# Side-chain recognition between a nanobody and a carrier domain

The target is a carrier domain-containing protein from Amycolatopsis.

Target sequence: MIENSERSAREQEFGAVIADLLVKIAADVDIGHLSSDAIVNDEAIRHRDLADLGLGSLDWIKLAVMVANETGFELPDEALTNSGRRTIAGWSDALASASCHRRNWPDQRDRSSEREDAHAG

Starting nanobody, numbered sequentially along the chain: QVQLQESGGGLVQAGGSLRLSCAASGSISSSDFMGWYRQAPGKQRELVAVIRRRFIDYADSVKGRFTISRDNAKNTVYLQMDSLRPEDTAVYYCNAILATGDADSYWGQGTQVTVSS

Predicted complex (target, then binder):
């Protein structure tokens, strides 16, 4: 169990991850010229259905896969099907909830050297 | 590397049924997204149905009429299409999006479905 301030911080970190990956995917859409910082600071964009940002279903499905790979947490079904939850804000909230049993997150996000596999061989 | 092969398309009268199959070769797991898209003449390719583990979703236009299912042992995804309408006429494409790496996606060659009135 984690405190509300810690959960809110995780929600912000997840939002930044989603925005970073969105910029990578969105080269051909209207938001591809925005930085991830601009995206996370725009409440209208954060609450917009990802399908309405110019992403086709193939694109936001790919984004969902990349988010799961980067964060280690899968998005729940409602975050993929519900237009009110298929948003940067909704995915950030869902990931924060999914992370409540992982007390070392986001320390895994700040992996500057410690857990790299390169020293094994 | 994934190759997808659709089968089961054809000509059917309105109100009829068809079952599409998509056999995957290569490395596909239950964690990967598989689905069906369709493209009618002069229109963009659109999602019909997608499946991953327990997650299933459909386009609104086909809910209640189409059913997607997956047999992981056979590496095959199915689309049961009931109560077919002329507006369901399209080329149907199988798609896979891998759950690893950069979400690489793969497509089949497509199978024609034609619904006559």
């Amino acid at each position: 169990m984690i405190e509300n301030s810690e959960r809110s911080a995780r929600e912000q970190e997840f939002g930044a991850v989603i925005a970073d990956l969105l910029v990578k995917i969105a080269a051909d859409v209207d938001i591809g010229h925005l930085s991830s910082d601009a995206i996370v600071n725009d409440e209208a964009i954060r609450h917009r259905d990802l399908a309405d940002l110019g992403l086709g279903s193939l694109d936001w499905i790919k984004l969902a896969v990349m988010v799961a790979n980067e964060t280690g947490f899968e998005l729940p079904d409602e975050a993929l099907t519900n237009s009110g939850r298929r948003t940067i804000a909704g995915w950030s909230d869902a990931l924060a909830s999914a992370s409540c049993h992982r007390r070392n997150w986001p320390d895994q996000r700040d992996r500057s050297s410690e857990r790299e596999d390169a020293h094994a061989g | 590397q994934v190759q997808l092969q659709e089968s089961g398309g054809g000509l059917v009268q309105a109100g009829g049924s068809l079952r599409l199959s998509c056999a995957a070769s290569g490395s596909i797991s239950s964690s990967d997204f598989m689905g069906w898209y369709r493209q009618a003449p002069g229109k963009q390719r659109e999602l019909v149905a997608v499946i991953r583990r327990r997650f299933i979703d459909y386009a609104d236009s086909v809910k209640g009429r189409f059913t997607i299912s997956r047999d992981n042992a056979k590496n095959t995804v199915y689309l049961q299409m009931d109560s077919l309408r002329p507006e369901d006429t399209a080329v149907y494409y199988c798609n896979a999006i891998l759950a690893t790496g950069d979400a690489d996606s793969y497509w089949g060659q497509g199978t024609q479905v034609t619904v006559s009135s």

All structures and effects described here are computed predictions for the binding interface, not measurements.

## CDR2 and the target's acidic residues

The first mutant changes F to D at position 55 of the binder, where the phenylalanine ring rests against the target's D77, L80 and T81. The mutation is expected to hurt badly. No reliable bound arrangement emerges, so its contacts cannot be described, but replacing a broad nonpolar ring with a small acid next to the target's D77 is a plausible cause.

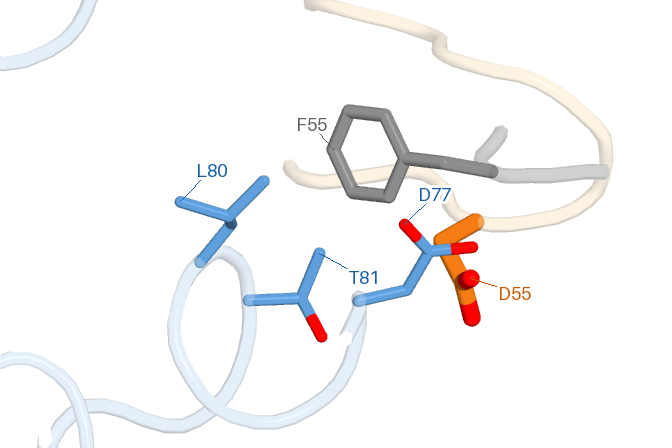
F to D at position 55 beside the target's D77, L80 and T81, with the old side chain in gray, the new one in orange and target residues in blue. The close-ups each come from a single predicted structure, whose polar contacts are dashed; the text counts only contacts that most of the models share.

Binder R53 forms a salt bridge with the target's E74. Changing R to K at position 53 is expected to make little difference. Lysine keeps both the positive charge and the bridge, so the interface is much as before.

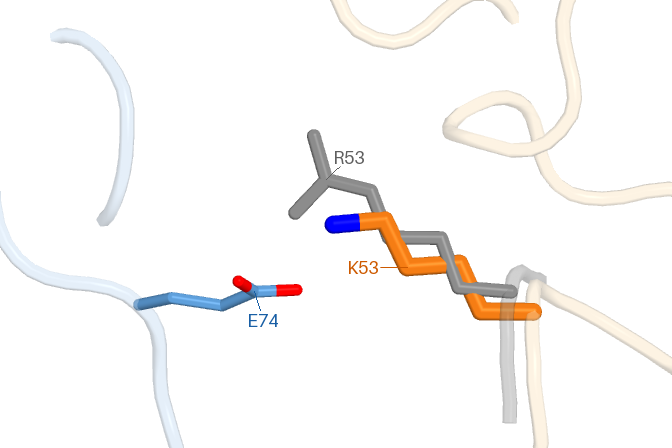
R to K at position 53, with the target's E74.

A more drastic mutation, R to Y at position 53, removes the charge that pairs with target E74. This too is expected to be about neutral. The tyrosine finds no lasting partner, while binder Y37 gains a hydrogen bond to the backbone of target L58 and binder F33 loses contact with target L80. The bridge from position 53 appears dispensable, perhaps because binder R52 also pairs with E74.

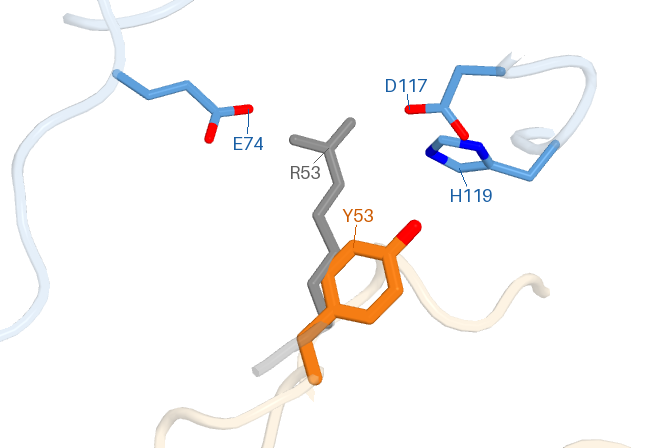
R to Y at position 53, with the target's E74, D117 and H119.

## CDR3 at N69

In the binder's CDR3, A99 makes a hydrogen bond through its backbone to the target's N69. With A to H at position 99, no appreciable change is expected. Histidine makes the same bond, which needs only main-chain atoms, and its ring seems to add nothing useful.

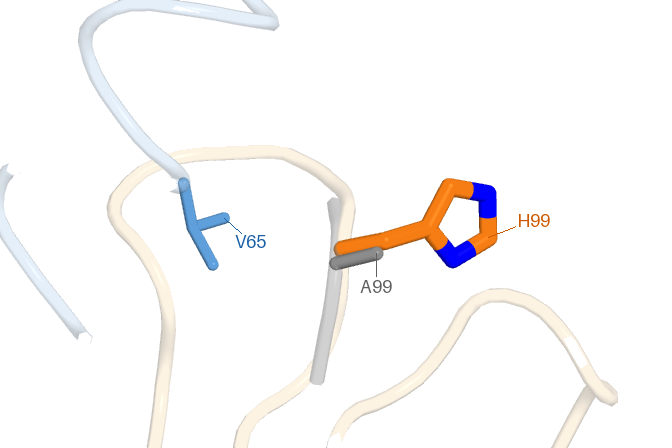
A to H at position 99, with the target's V65.

## CDR2 and its neighboring CDR3 loop

The mutation R to P at position 53 again takes away the binder arginine that bridges to target E74. It is expected neither to help nor to hurt. Proline has no steady contact with the target. Since lysine, tyrosine and proline are all tolerated, this side chain probably contributes little.

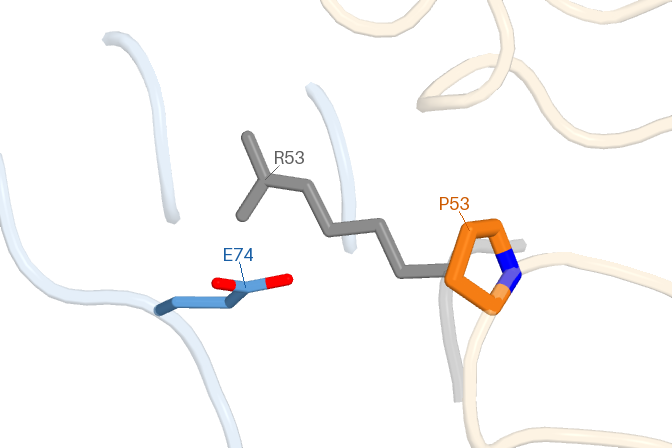
R to P at position 53, with the target's E74.

Binder D57 lies against the target's T81, and D to R at position 57 reverses its charge. This is expected to hurt. The model cannot place the mutant on the target with confidence, so any explanation is tentative. A long, positive side chain may sit poorly near the target's own R86.

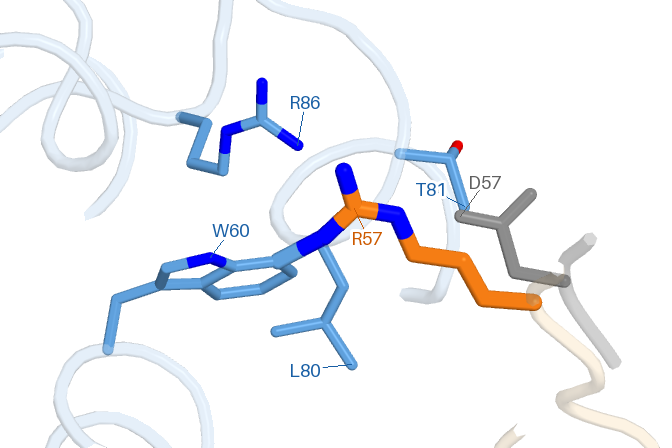
D to R at position 57, with the target's W60, L80, T81 and R86.

Binder T100, in CDR3, only grazes the target's N69. The mutation T to V at position 100 is expected to leave matters much as they are. Valine has a similar branched shape and brushes target V65 and N69, so the threonine hydroxyl seems unimportant.

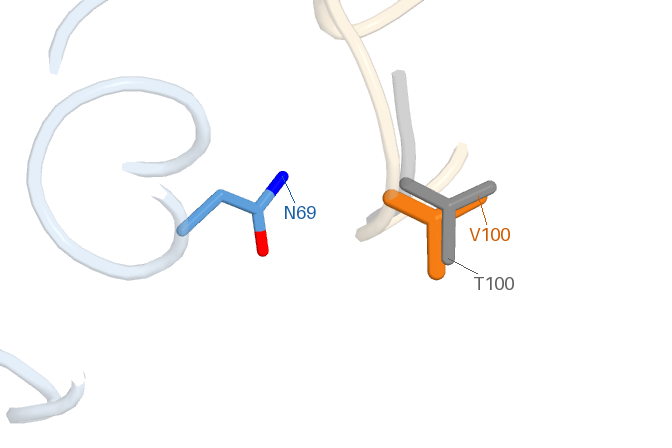
T to V at position 100, with the target's N69.

Back in CDR2, R to K at position 52 alters the binder's other salt bridge to target E74. No real gain or loss is expected. Lysine preserves the bridge, suggesting that the particular shape of arginine's charged tip is not required.

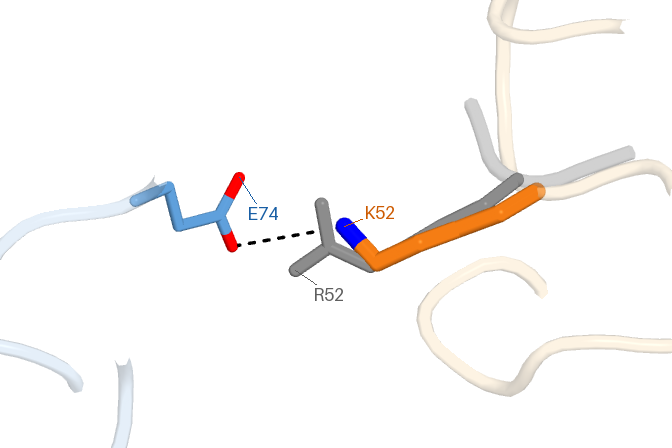
R to K at position 52, with the target's E74.

The mutation R to G at position 54 strips away a binder side chain that scarcely reaches the target's D77. The expected effect is negligible. Glycine is in equally marginal contact with D77, and the arginine apparently had no useful pairing to lose.

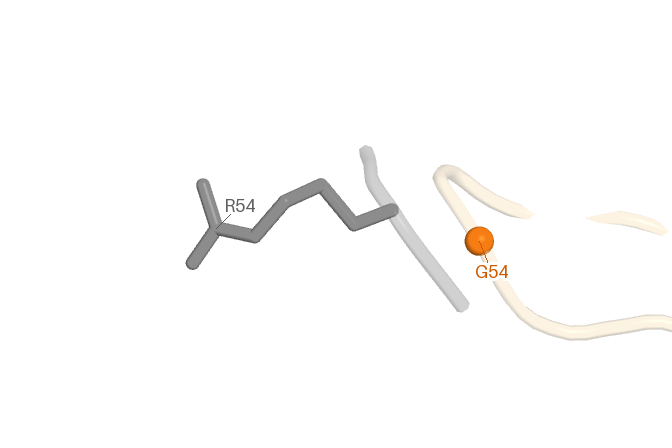
R to G at position 54, with no target residue near enough to be drawn.

With D to E at position 57, the binder acid that touches target T81 grows by one carbon. The mutant is expected to perform about as well as the starting nanobody, still the best design so far. Glutamate lies against the target's W60 instead of T81, apparently trading one contact for another of similar worth.

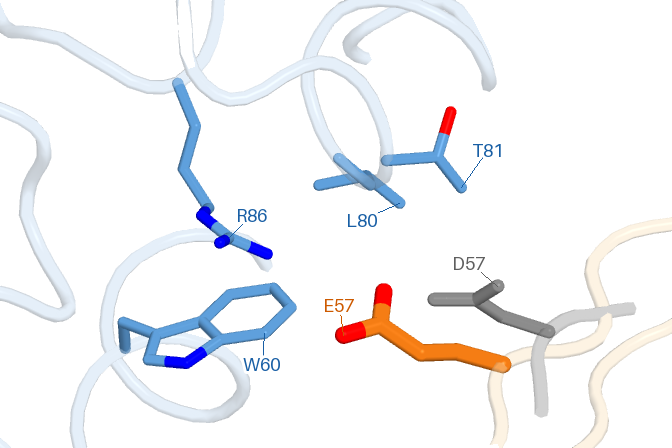
D to E at position 57, with the target's W60, L80, T81 and R86.

The same binder aspartate, resting on target T81, is replaced in D to M at position 57. This mutation is expected to help, and it is carried forward in the best design so far. Methionine reaches the target's W60 while keeping contact with T81. A flexible, uncharged side chain probably suits the face of a tryptophan better than the charged ones tried here, which are costly to remove from water.

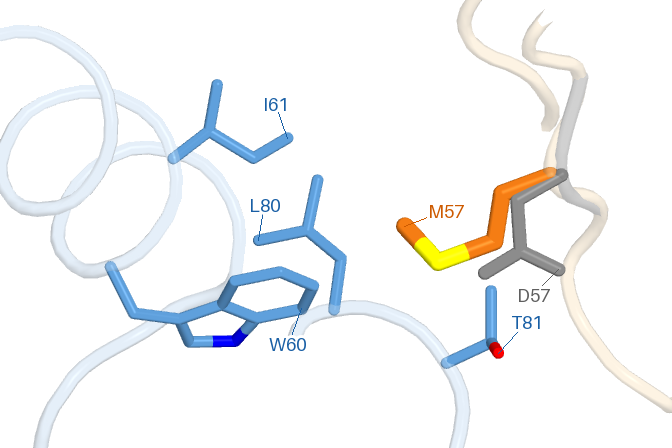
D to M at position 57, with the old binder overlaid on the new pose and the target's W60, I61, L80 and T81 shown.

## CDR3 along the helix from L58 to N69

In the design carrying M57, binder A99 makes only glancing contact with the target's V65 and N69. Changing A to M at position 99 is expected to help, and this mutant becomes the best design so far. Methionine settles onto target V65, although binder Y37 loses its hydrogen bond to target S57. The gain likely comes from covering a nonpolar valine. Size alone may not suffice, since the more polar, rigid histidine brought no benefit in the earlier background.

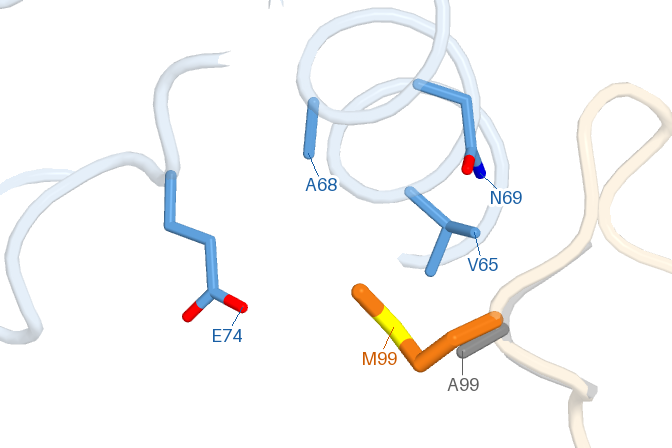
A to M at position 99, with the target's V65, A68, N69 and E74.

Binder G101 now sits at the edge of the interface, just brushing the target's M66 and N69. An expected improvement follows from G to R at position 101, so the arginine joins M57 and M99 in the best design so far. It touches the same target residues just as lightly, and the contacts do not explain the gain.

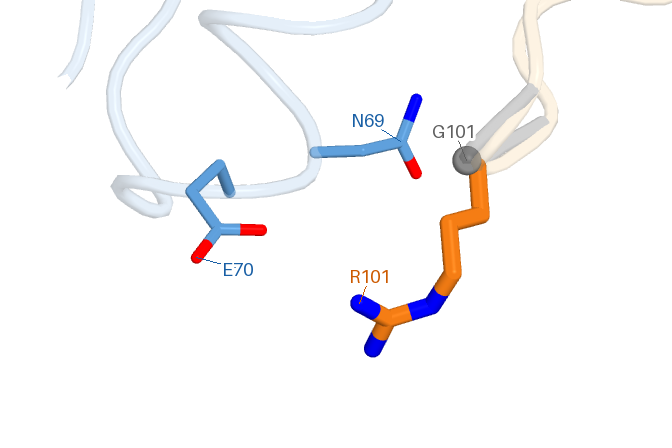
G to R at position 101, with the target's N69 and E70.

Binder A103 nestles against the target's K62 and V65. The mutation A to D at position 103 is expected to hurt severely. Aspartate leaves those residues for target M66 and forms no salt bridge with K62, while binder I97 picks up contact with target V65. The site probably needs a small nonpolar group, and a nearby lysine does not make a carboxylate welcome.

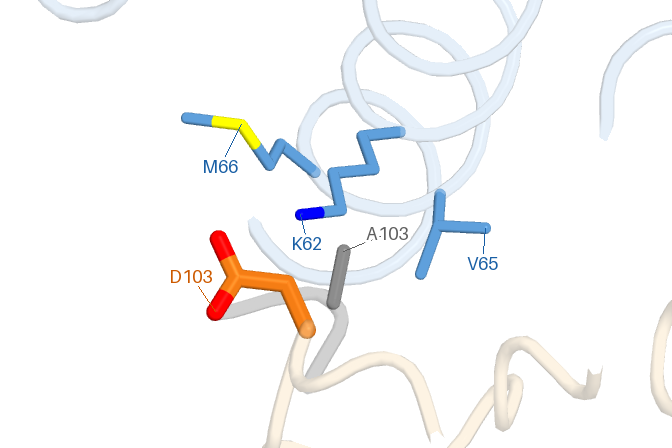
A to D at position 103, with the target's K62, V65 and M66.

A subtler mutation, A to S at position 103, adds only a hydroxyl to the binder side chain lying on target K62 and V65. It is expected to hurt, though less than aspartate. Serine keeps the same neighbors, so the likely cost is a polar group pressed against valine and the hydrocarbon stem of lysine.

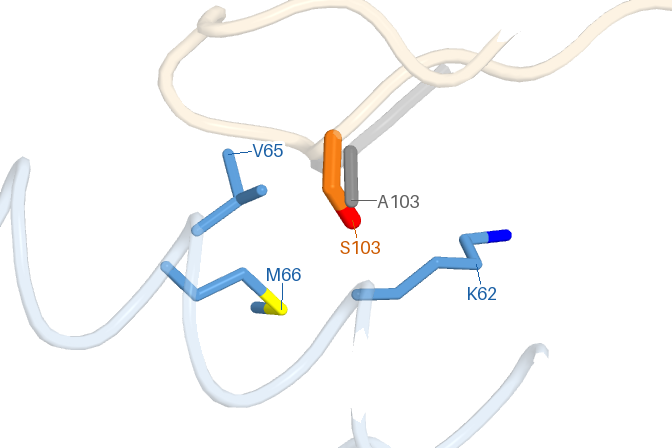
A to S at position 103, with the old binder overlaid on the new pose and the target's K62, V65 and M66 shown.

Binder I97 fits among the target's L58, I61 and K62. Replacing it, I to Y at position 97, is expected to hurt a great deal. Tyrosine keeps target I61 and K62 but exchanges L58 for D59, and binder Y37 loses the hydrogen bond it makes to the L58 backbone in the best design so far. The long, flat ring may be too bulky for this space, disturbing its neighbors as well.

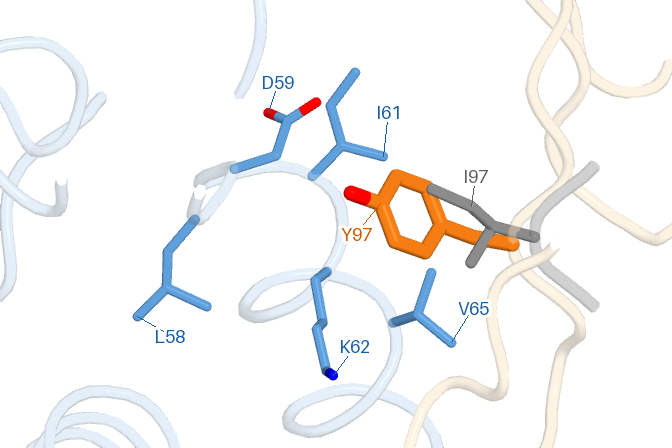
I to Y at position 97, with the target's L58, D59, I61, K62 and V65.

## The loop contacts around D77, E74 and M66

The mutation F to E at position 55 replaces the binder ring that covers target D77, L80 and T81. It is expected to hurt. Glutamate brings its negative charge close to target D77. Binder M57 gains contact with target L80, but binder Y37 loses its bond to the backbone of target L58. As with aspartate, lost nonpolar contact and charge repulsion probably act together.

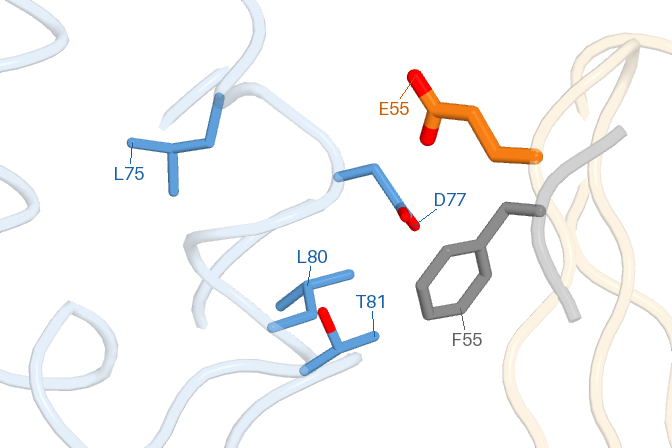
F to E at position 55, with the target's L75, D77, L80 and T81.

With R to G at position 52, the binder gives up a side chain that forms a salt bridge to target E74. This mutation is expected to hurt. Glycine makes no stable contact, and binder F55 comes away from target D77. Since lysine was tolerated, a long, positive side chain seems to matter here, possibly also for holding CDR2 in place. Positions 52 and 53 thus start with the same kind of bridge yet differ in importance.

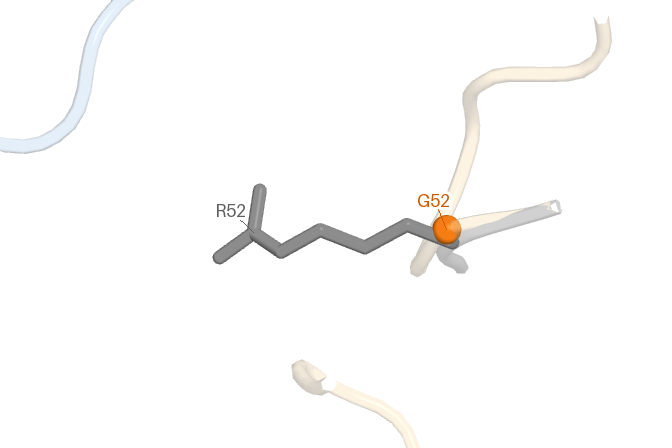
R to G at position 52, with the old binder overlaid on the new pose and no target residue near enough to be drawn.

Binder D102 only skims the target's K62 and M66. Changing D to E at position 102 is expected to have essentially no effect. Glutamate remains just as peripheral, its extra length apparently finding no useful partner.

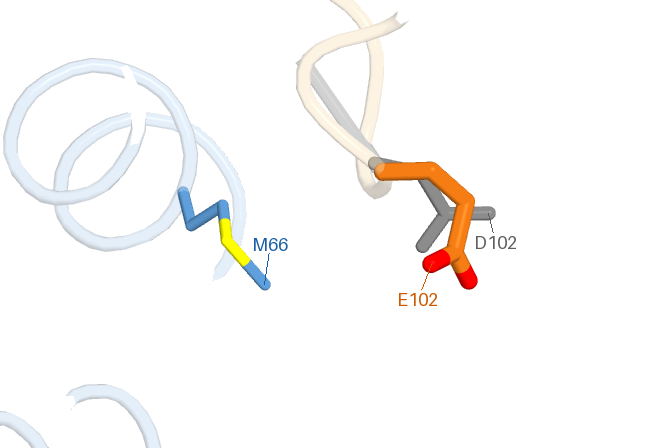
D to E at position 102, with the target's M66.

## The assembled interface

The best design overall combines D to M at position 57, A to M at position 99 and G to R at position 101. Its interface is confidently modelled, and together the mutations are expected to help greatly relative to the starting nanobody.

Final sequence: QVQLQESGGGLVQAGGSLRLSCAASGSISSSDFMGWYRQAPGKQRELVAVIRRRFIMYADSVKGRFTISRDNAKNTVYLQMDSLRPEDTAVYYCNAILMTRDADSYWGQGTQVTVSS

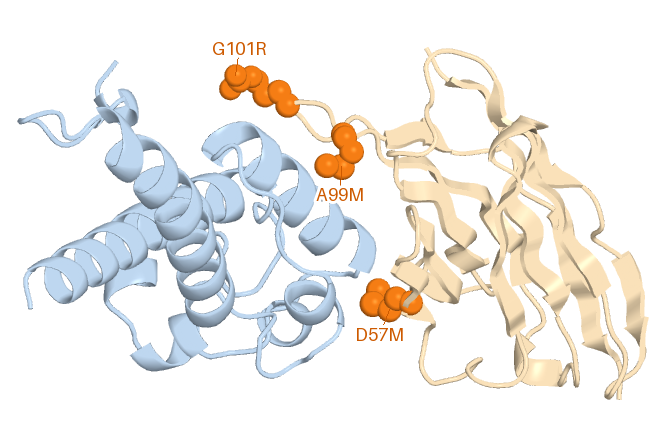
The whole final complex, with the target in pale blue, the binder in pale orange and side chains that differ from the start as orange spheres.

The predictions favor nonpolar coverage of the target helix bearing L58, I61, K62 and V65. On the binder, that means a branched aliphatic residue at 97, a small nonpolar one at 103 and a flexible methionine at 99. Binder F33, Y37, L47, V50 and W107 complete this surface, and the backbone of T100 bonds to target N69, although those five side chains were never varied.

In the binder's CDR2, the predictions favor phenylalanine at 55 over target D77, L80 and T81, methionine at 57 against target W60 and T81, and arginine or lysine at 52 to pair with target E74. Arginine is also preferred to glycine at binder position 101, for reasons the contacts leave open. Binder positions 53, 54, 100 and 102 tolerate the substitutions tried.

The binder changes to avoid, by these predictions, are acids at 55, arginine at 57, tyrosine at 97, polar or charged groups at 103, and loss of the positive side chain at 52.